# Mutating a nanobody against Deinococcus 7,8-dihydroneopterin aldolase

Target, 7,8-dihydroneopterin aldolase from Deinococcus: MNSRVVLQGLEFFARHGVFAAETELGARFVVDAELHYPFADLNDDLSGAVNYAEAYALIAQLVTQERFDLIETLAARIARGLLAAHLPLQRVTVRVHKPAAPVAGIFRDIYAELTLDRETQSA

Starting nanobody, numbered sequentially along the chain: EVQLQASGGGLVQPGGSLRLSCAASGISLSDYLMSWYRQAPGKQREVVATILSSGGLDYQDSVEGRFTISRDMAKNTVYLQMNSLKPEDTAVYFCNAFDVLNPGIQYWGQGTQVTVSS

Backbone model:
Amino acid sequence: MNSRVVLQGLEFFARHGVFAAETELGARFVVDAELHYPFADLNDDLSGAVNYAEAYALIAQLVTQERFDLIETLAARIARGLLAAHLPLQRVTVRVHKPAAPVAGIFRDIYAELTLDRETQSA
Amino acid sequence: EVQLQASGGGLVQPGGSLRLSCAASGISLSDYLMSWYRQAPGKQREVVATILSSGGLDYQDSVEGRFTISRDMAKNTVYLQMNSLKPEDTAVYFCNAFDVLNPGIQYWGQGTQVTVSS
Repeated sequence: MNSRVVLQGLEFFARHGVFAAETELGARFVVDAELHYPFADLNDDLSGAVNYAEAYALIAQLVTQERFDLIETLAARIARGLLAAHLPLQRVTVRVHKPAAPVAGIFRDIYAELTLDRETQSA
Repeated sequence: EVQLQASGGGLVQPGGSLRLSCAASGISLSDYLMSWYRQAPGKQREVVATILSSGGLDYQDSVEGRFTISRDMAKNTVYLQMNSLKPEDTAVYFCNAFDVLNPGIQYWGQGTQVTVSS
């Protein structure tokens, strides 16, 4: 299966991080989400597709209404939430970017990336 | 004017059950991501369960398998069935509506206290 919809470059202000300054001042975070599901047999009907406006809303909720120490944890939580809430999804890839990470150095970006596949364990 | 009225909290023994209700007025559930949050004393508010306007469900790990979020579109009401309650579930529970088409717009209900104590 090679079909996907990508939500790219979703920007949020949030307070994720282990340092006190991060939780006090906040920072910009960027999320990418790749929503992998079959496009065959959609019949131009939203009911068989992933509603990307709702996917955006769920991502926004998790980024702005929760707080985590690690962007790895946030990425995992977003991936799990998207997969759980959108039955047609077969695989999701999430990237959480922290461009202003408090790391001494010169860099363009630091991000965590997670890919989850739907498991066949639901009964 | 949007109102979310949460009810159904109370005192229950560990292992018991409660059902919370959130009656919405001034909005249609079909346009909102509806959630239950909780806040324990000294803790940050956290999302517990979410139902998308499409009906999709998302749960916090600690409640999955024990809590069920649902809705009745005719009554414009969201529910949280809480089974196998633990002392760790003690918190004030809040209903939230997040606008799917206008991100950043959301509404909060008043909290309802849930206390799980032996």

All structures and binding effects here were predicted by computer, and none was measured.

## L33H, L52K and Y59W

Binder L33 rested on target A57 and L58, and binder L52 on target E54, A85 and H86, while Y59 grazed target R77 and R80. When the mutations were modeled, the complex was greatly destabilized. No reliable pose emerged, perhaps because polar side chains suited the leucines' largely nonpolar surroundings poorly. The starting design remained the incumbent.

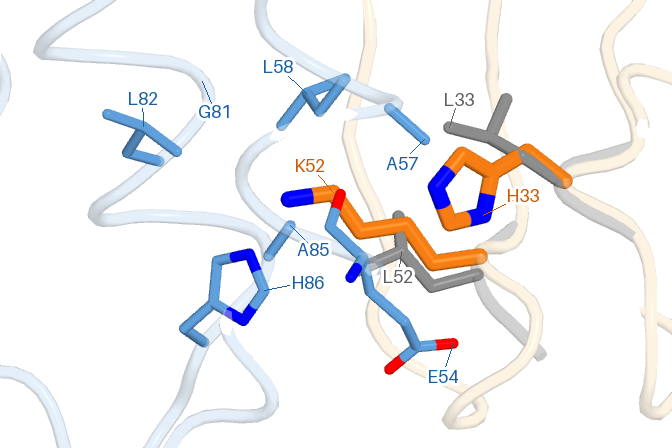
L33H and L52K overlaid on the earlier pose near target E54, A57, L58 and A85, with old side chains gray, new ones orange and target residues blue. Dashes in these pictures mark polar contacts in a single prediction; the discussion ignores those that don't recur across predictions.

## V100I and Q106N

In CDR3, V100 lay against target A53 and E54, and Q106 brushed target Q65. With these mutations in the sequence, predicted affinity was higher, and the candidate became the incumbent. I100 also reached target A57, while N106 stayed marginal and binder L52 lost target H86. Isoleucine's extra carbon may have covered the helix better, though neither mutation was tested alone.

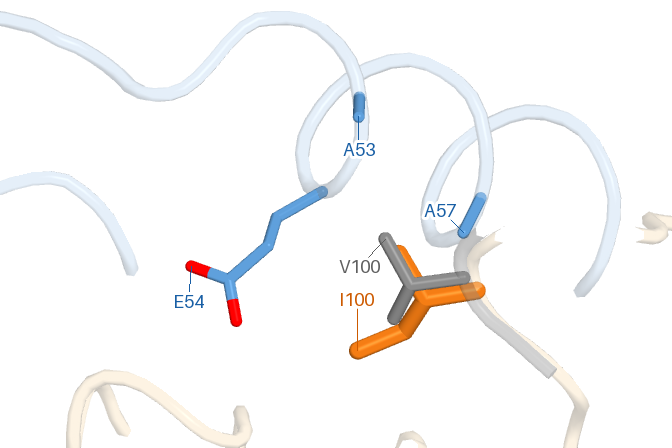
V100I beside target A53, E54 and A57.

## F98L and N106R

Binder F98 covered target A57, A60 and Q61, whereas N106 hardly met target Q65. Once the mutations were made, the binder was expected to grip far more loosely than the incumbent. L98 kept only target A57, R106 leaned on target Q65, and binder V47 lost its backbone hydrogen bond to target E66. The long arginine may have disturbed that edge of the interface.

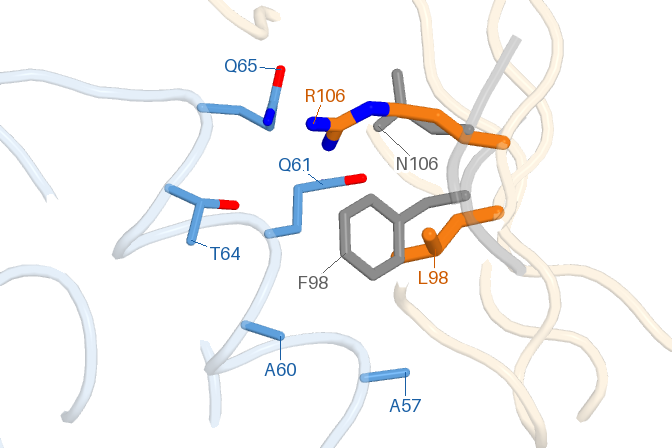
F98L and N106R with target A57, A60, Q61 and Q65.

## T50V, Y59H and F98L

Binder T50 hydrogen-bonded to target Q61, Y59 skimmed target R77, and F98 covered target A57, A60 and Q61. This candidate engaged the target much less tightly than the incumbent in the model. V50 scarcely reached target L58 or Q61, H59 had no lasting contact, and L98 held only target Q61. Despite new packing elsewhere, valine may have given up a hydrogen bond without being long enough to compensate.

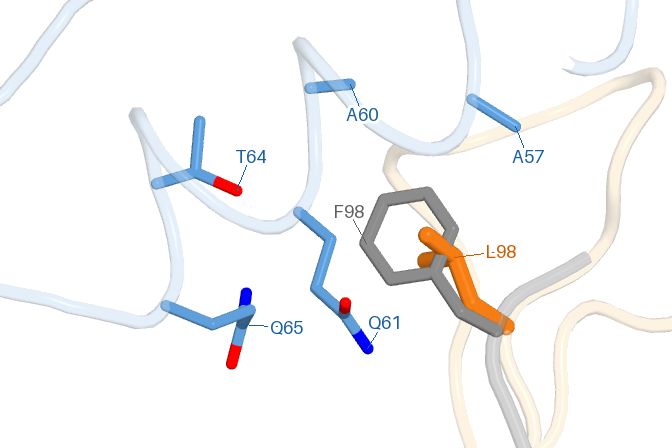
F98L near target A57, A60 and Q61.

## G56T, L57T and F98P

Binder G56 grazed target A85, L57 grazed target A84 and A85, and F98 lay across target A57, A60 and Q61. The mutations made predicted binding far weaker, leaving no dependable pose. Replacing glycine and introducing proline both restrict the backbone, so either loop might have been distorted.

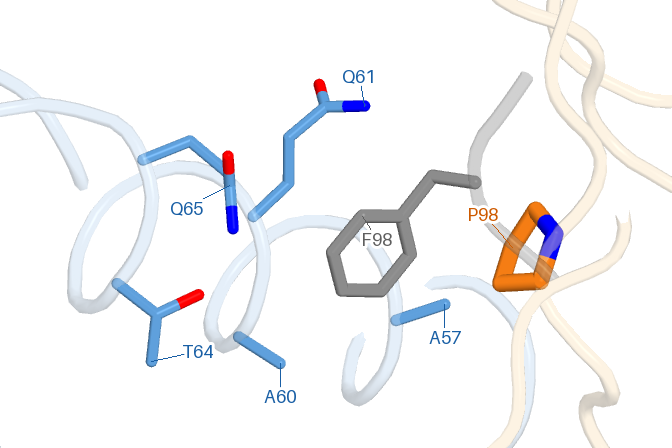
F98P near target A57, A60 and Q61.

## S53L, S54A and N96Y

Binder S53 and S54 hydrogen-bonded to target E54 through backbone and side chain alike, while N96 had no stable partner. For this candidate, computed binding went down sharply. The backbone bonds survived, L53 packed against target E54, and Y96 met target Q61. The hydroxyls were gone, however, and nonpolar packing was probably a poor substitute beside a carboxylate.

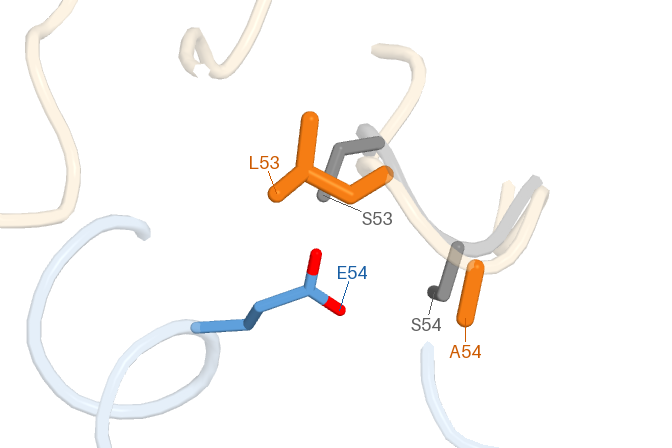
S53L and S54A beside target E54.

## T50I, L57I and L101Y

Binder T50 hydrogen-bonded to target Q61, L57 brushed target A84 and A85, and L101 just reached target A53. When these mutations were modeled, the complex was stabilized, and all were carried forward.

I50 packed against target L58, which valine had hardly reached. Y101 rested on target A53 and hydrogen-bonded to target N51, while I57 remained peripheral. Target Q61 lost binder S35 as a partner but gained binder N96 and N106, and binder L52 regained target H86. Better nonpolar contact and the tyrosine's longer reach plausibly helped, but the credit could not be divided.

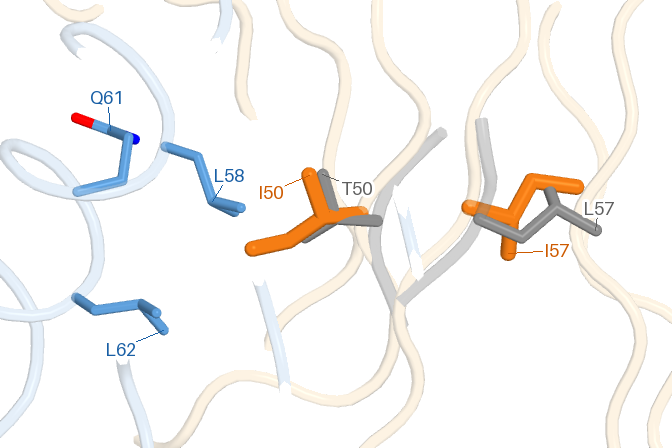
T50I and L57I, with target L58, Q61 and L62.

## I57L and D58G

Binder I57 skimmed target A84 and A85, while D58 formed a salt bridge with target R77 and rested on target G81. With these mutations in place, predicted affinity was much lower. L57 and G58 made only glancing contacts, and bonds shifted around target Q61 and Q65. Losing the salt bridge seemed the likeliest cause, since earlier incumbents had accommodated L57.

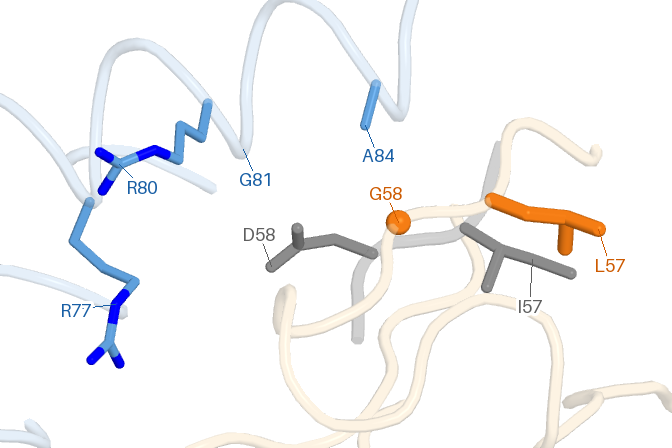
D58G and I57L, with target R77, R80, G81 and A84.

## S54G and D58R

Binder S54 hydrogen-bonded to target E54, and binder D58 paired with target R77. Once both were replaced, the modeled grip was far looser than the incumbent's, with no trustworthy pose. Arginine would put a positive charge near target R77 and R80, and glycine would remove a hydroxyl, so both mutations were suspect.

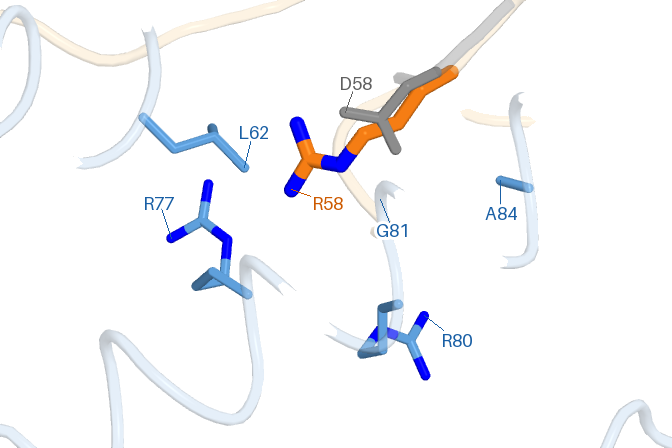
D58R near target R77, R80, G81 and A84.

## L33R and S53T

Binder L33 sat against target A57, L58 and Q61, and S53 hydrogen-bonded to target E54. The binder bearing these mutations was predicted to engage much less tightly than the incumbent. No convincing pose was found. Threonine kept a hydroxyl, so the more obvious suspect was a long, charged arginine on a mostly nonpolar patch.

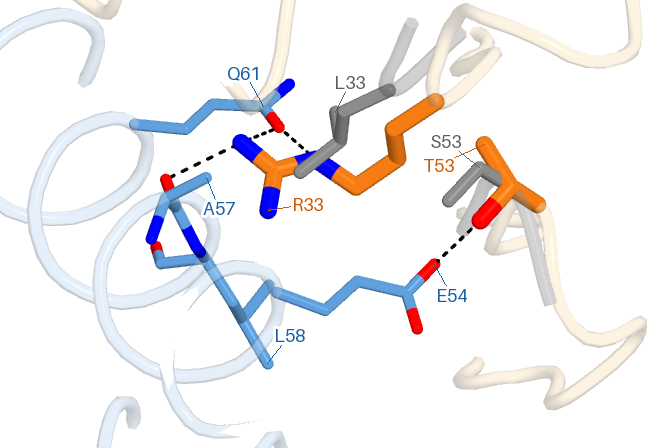
L33R and S53T with target E54, A57, L58 and Q61.

## I57V and N96K

Binder I57 lightly touched target A84 and A85, and N96 hydrogen-bonded to target Q61. These mutations made computed binding much weaker. V57 stayed peripheral, but K96 found no steady partner. Binder L33, Q44 and V47 also lost contacts with target Q61, R67 and E66, respectively. Lysine probably fitted poorly where the short amide had bonded.

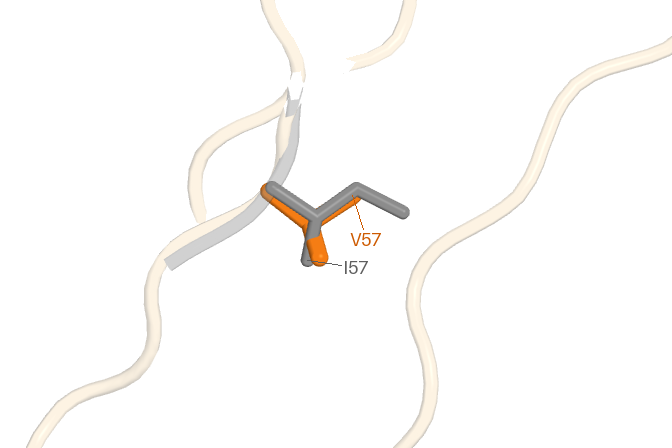
I57V, with no target residue close enough to draw.

## L52F, F98I and N106H

Binder L52 contacted target E54, A85 and H86, F98 covered target A57, A60 and Q61, and N106 hydrogen-bonded to target Q61. Here predicted binding went down steeply, and no pose was credible. Phenylalanine may have crowded position 52, but there were no contacts to settle the question.

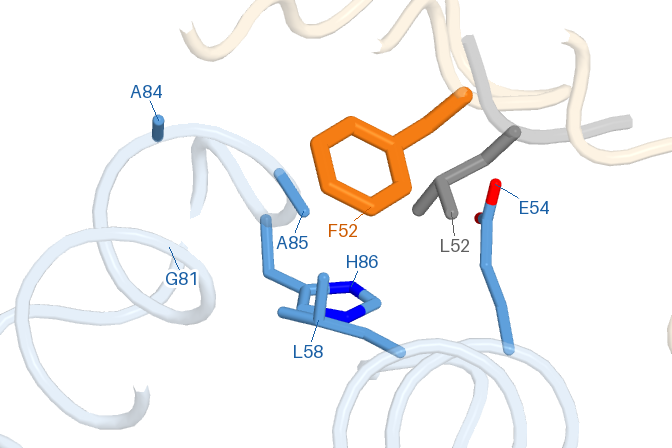
L52F among target E54, L58, A85 and H86.

## L52A and F98S

Binder L52 lay against target E54, A85 and H86, and F98 against target A57, A60 and Q61. When this pair was modeled, the complex was strongly destabilized. A52 retained only target A85, S98 barely reached the helix, and binder S54 lost its hydrogen bonding to target E54. Shrinking both side chains probably left the interface underfilled.

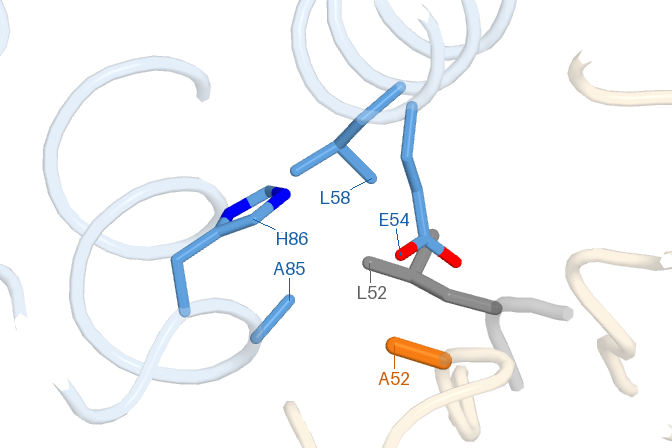
L52A near target E54, L58, A85 and H86.

## L33W and I100L

Binder L33 touched target A57, L58 and Q61, and I100 touched target A53 and E54. With these mutations in the sequence, expected affinity was far lower, and the pose was unresolved. Tryptophan may have been too large for leucine's place, although the altered branching at position 100 could also have mattered.

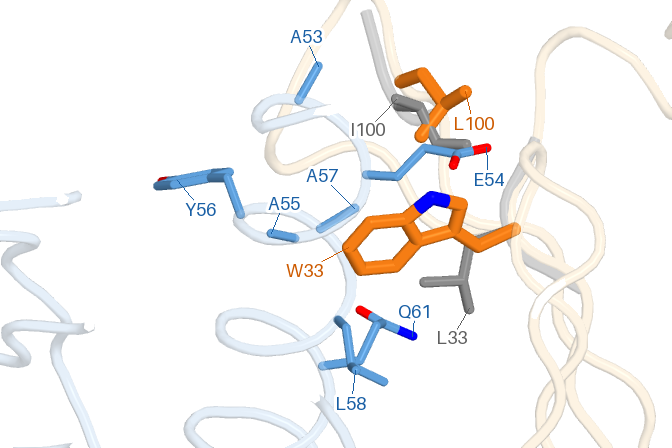
L33W and I100L overlaid on the earlier pose beside target A53, E54, A57, L58 and Q61.

## F98L and D99P

Binder F98 covered target A57, A60 and Q61, while D99 had no persistent target contact. Once these mutations were made, the binder was predicted to grip more tightly than the incumbent, which it replaced.

L98 packed against target A57 and Q61, and P99 still had no steady contact. Binder S35 recovered its hydrogen bond to target Q61, and N106 gained hydrogen bonding and packing with target Q65. Proline may have stiffened CDR3 in a useful shape. F98L had appeared in two poor candidates, so its effect seemed to depend on, or be masked by, the surrounding mutations.

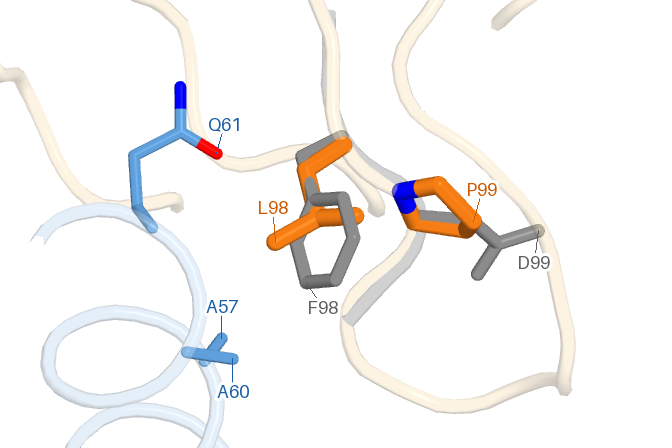
F98L and D99P with target A57, A60 and Q61.

## I57D, Y59K and N106L

Binder I57 grazed target A84 and A85, Y59 grazed target R77, and N106 hydrogen-bonded to target Q61 and Q65. In the model, this candidate engaged less tightly than the incumbent. D57 formed a backbone-to-backbone hydrogen bond with target A85, and K59 remained marginal. L106 only packed against target Q65, and binder Y37 lost its bond to target Q61. The thinner network around the glutamines likely outweighed the new bond.

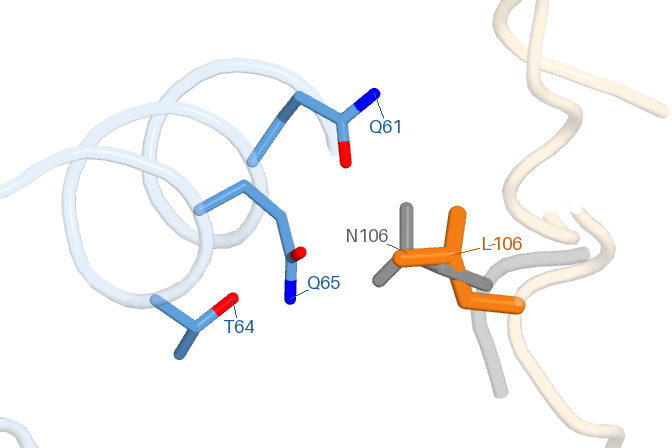
N106L near target Q61, T64 and Q65.

## L52I and D58G

Binder L52 rested on target E54 and A85, while D58 paired with target R77 and touched target G81. The mutations made predicted binding weaker. I52 kept leucine's partners, but G58 merely brushed target A84. Binder R45 gained a hydrogen bond to the backbone of target Q65, which apparently did not make up for the missing salt bridge.

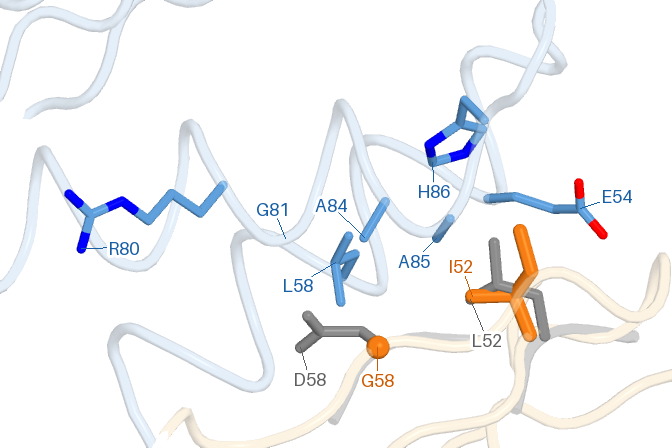
L52I and D58G with target E54, L58, R80, G81 and A85.

## I50T and G56T

Binder I50 packed against target L58, and G56 just reached target A85. With this pair, computed binding went down markedly. T50 hydrogen-bonded to target Q61 again, and T56 packed against target A85 and bonded to its backbone. However, the contact with target L58 went, binder L33 and N96 lost target Q61, and binder D58 lost target G81. The new polar contacts may have come at the expense of overall fit.

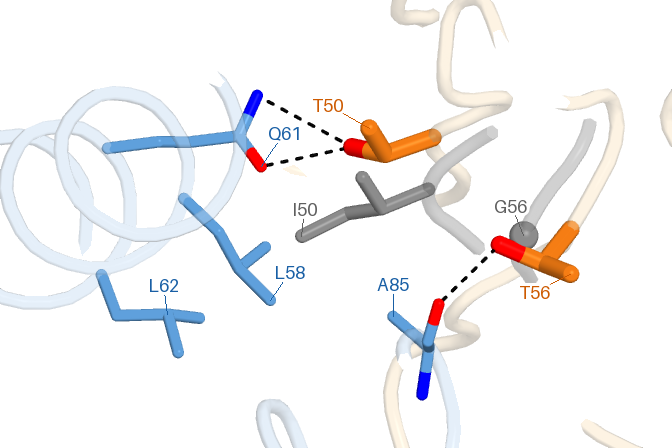
I50T and G56T with target L58, Q61, L62 and A85.

## The final design

The best design was the candidate that added F98L and D99P, while retaining T50I, L57I, V100I, L101Y and Q106N. It had a confidently modeled interface and was predicted to bind far better than the start.

Final sequence: EVQLQASGGGLVQPGGSLRLSCAASGISLSDYLMSWYRQAPGKQREVVAIILSSGGIDYQDSVEGRFTISRDMAKNTVYLQMNSLKPEDTAVYFCNALPIYNPGINYWGQGTQVTVSS

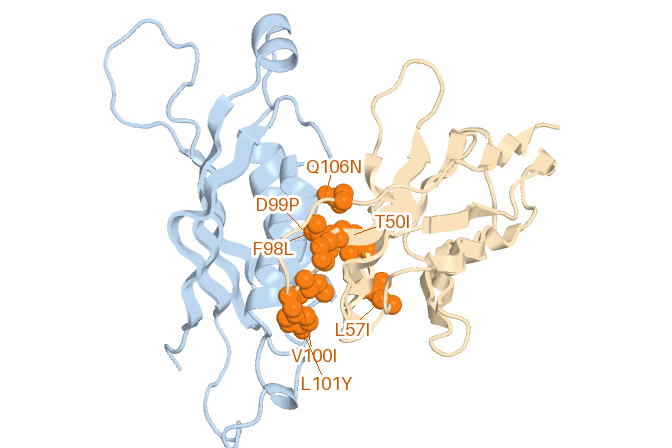
The whole final complex, with the target pale blue, the binder pale orange and side chains that differ from the start as orange spheres.

## What this target wanted from a binder

The predictions favored medium-sized hydrophobic side chains over the helix carrying target A53, A57 and L58, supplied by binder L33, I50, L98 and I100. Binder L52 extended that cover to target A85. A tyrosine at binder 101 reached target N51, and proline at binder 99 accompanied a predicted gain without steady contact of its own.

They also favored well-matched polar partners: serines at binder 53 and 54 for target E54, and aspartate at binder 58 for target R77. Binder S35, Y37, N96 and N106 hydrogen-bonded to target Q61, with N106 also reaching target Q65. In the framework, binder V47 and Q44 held target E66 and R67.

The predictions disfavored candidates with positive charge or bulky rings at binder 33 or 52, very small residues at both 52 and 98, or threonine at 56. The same went for replacing the serine pair, D58, N96 or N106. Because every candidate combined mutations, these preferences were inferences, best supported where a pattern recurred, as with the loss of D58.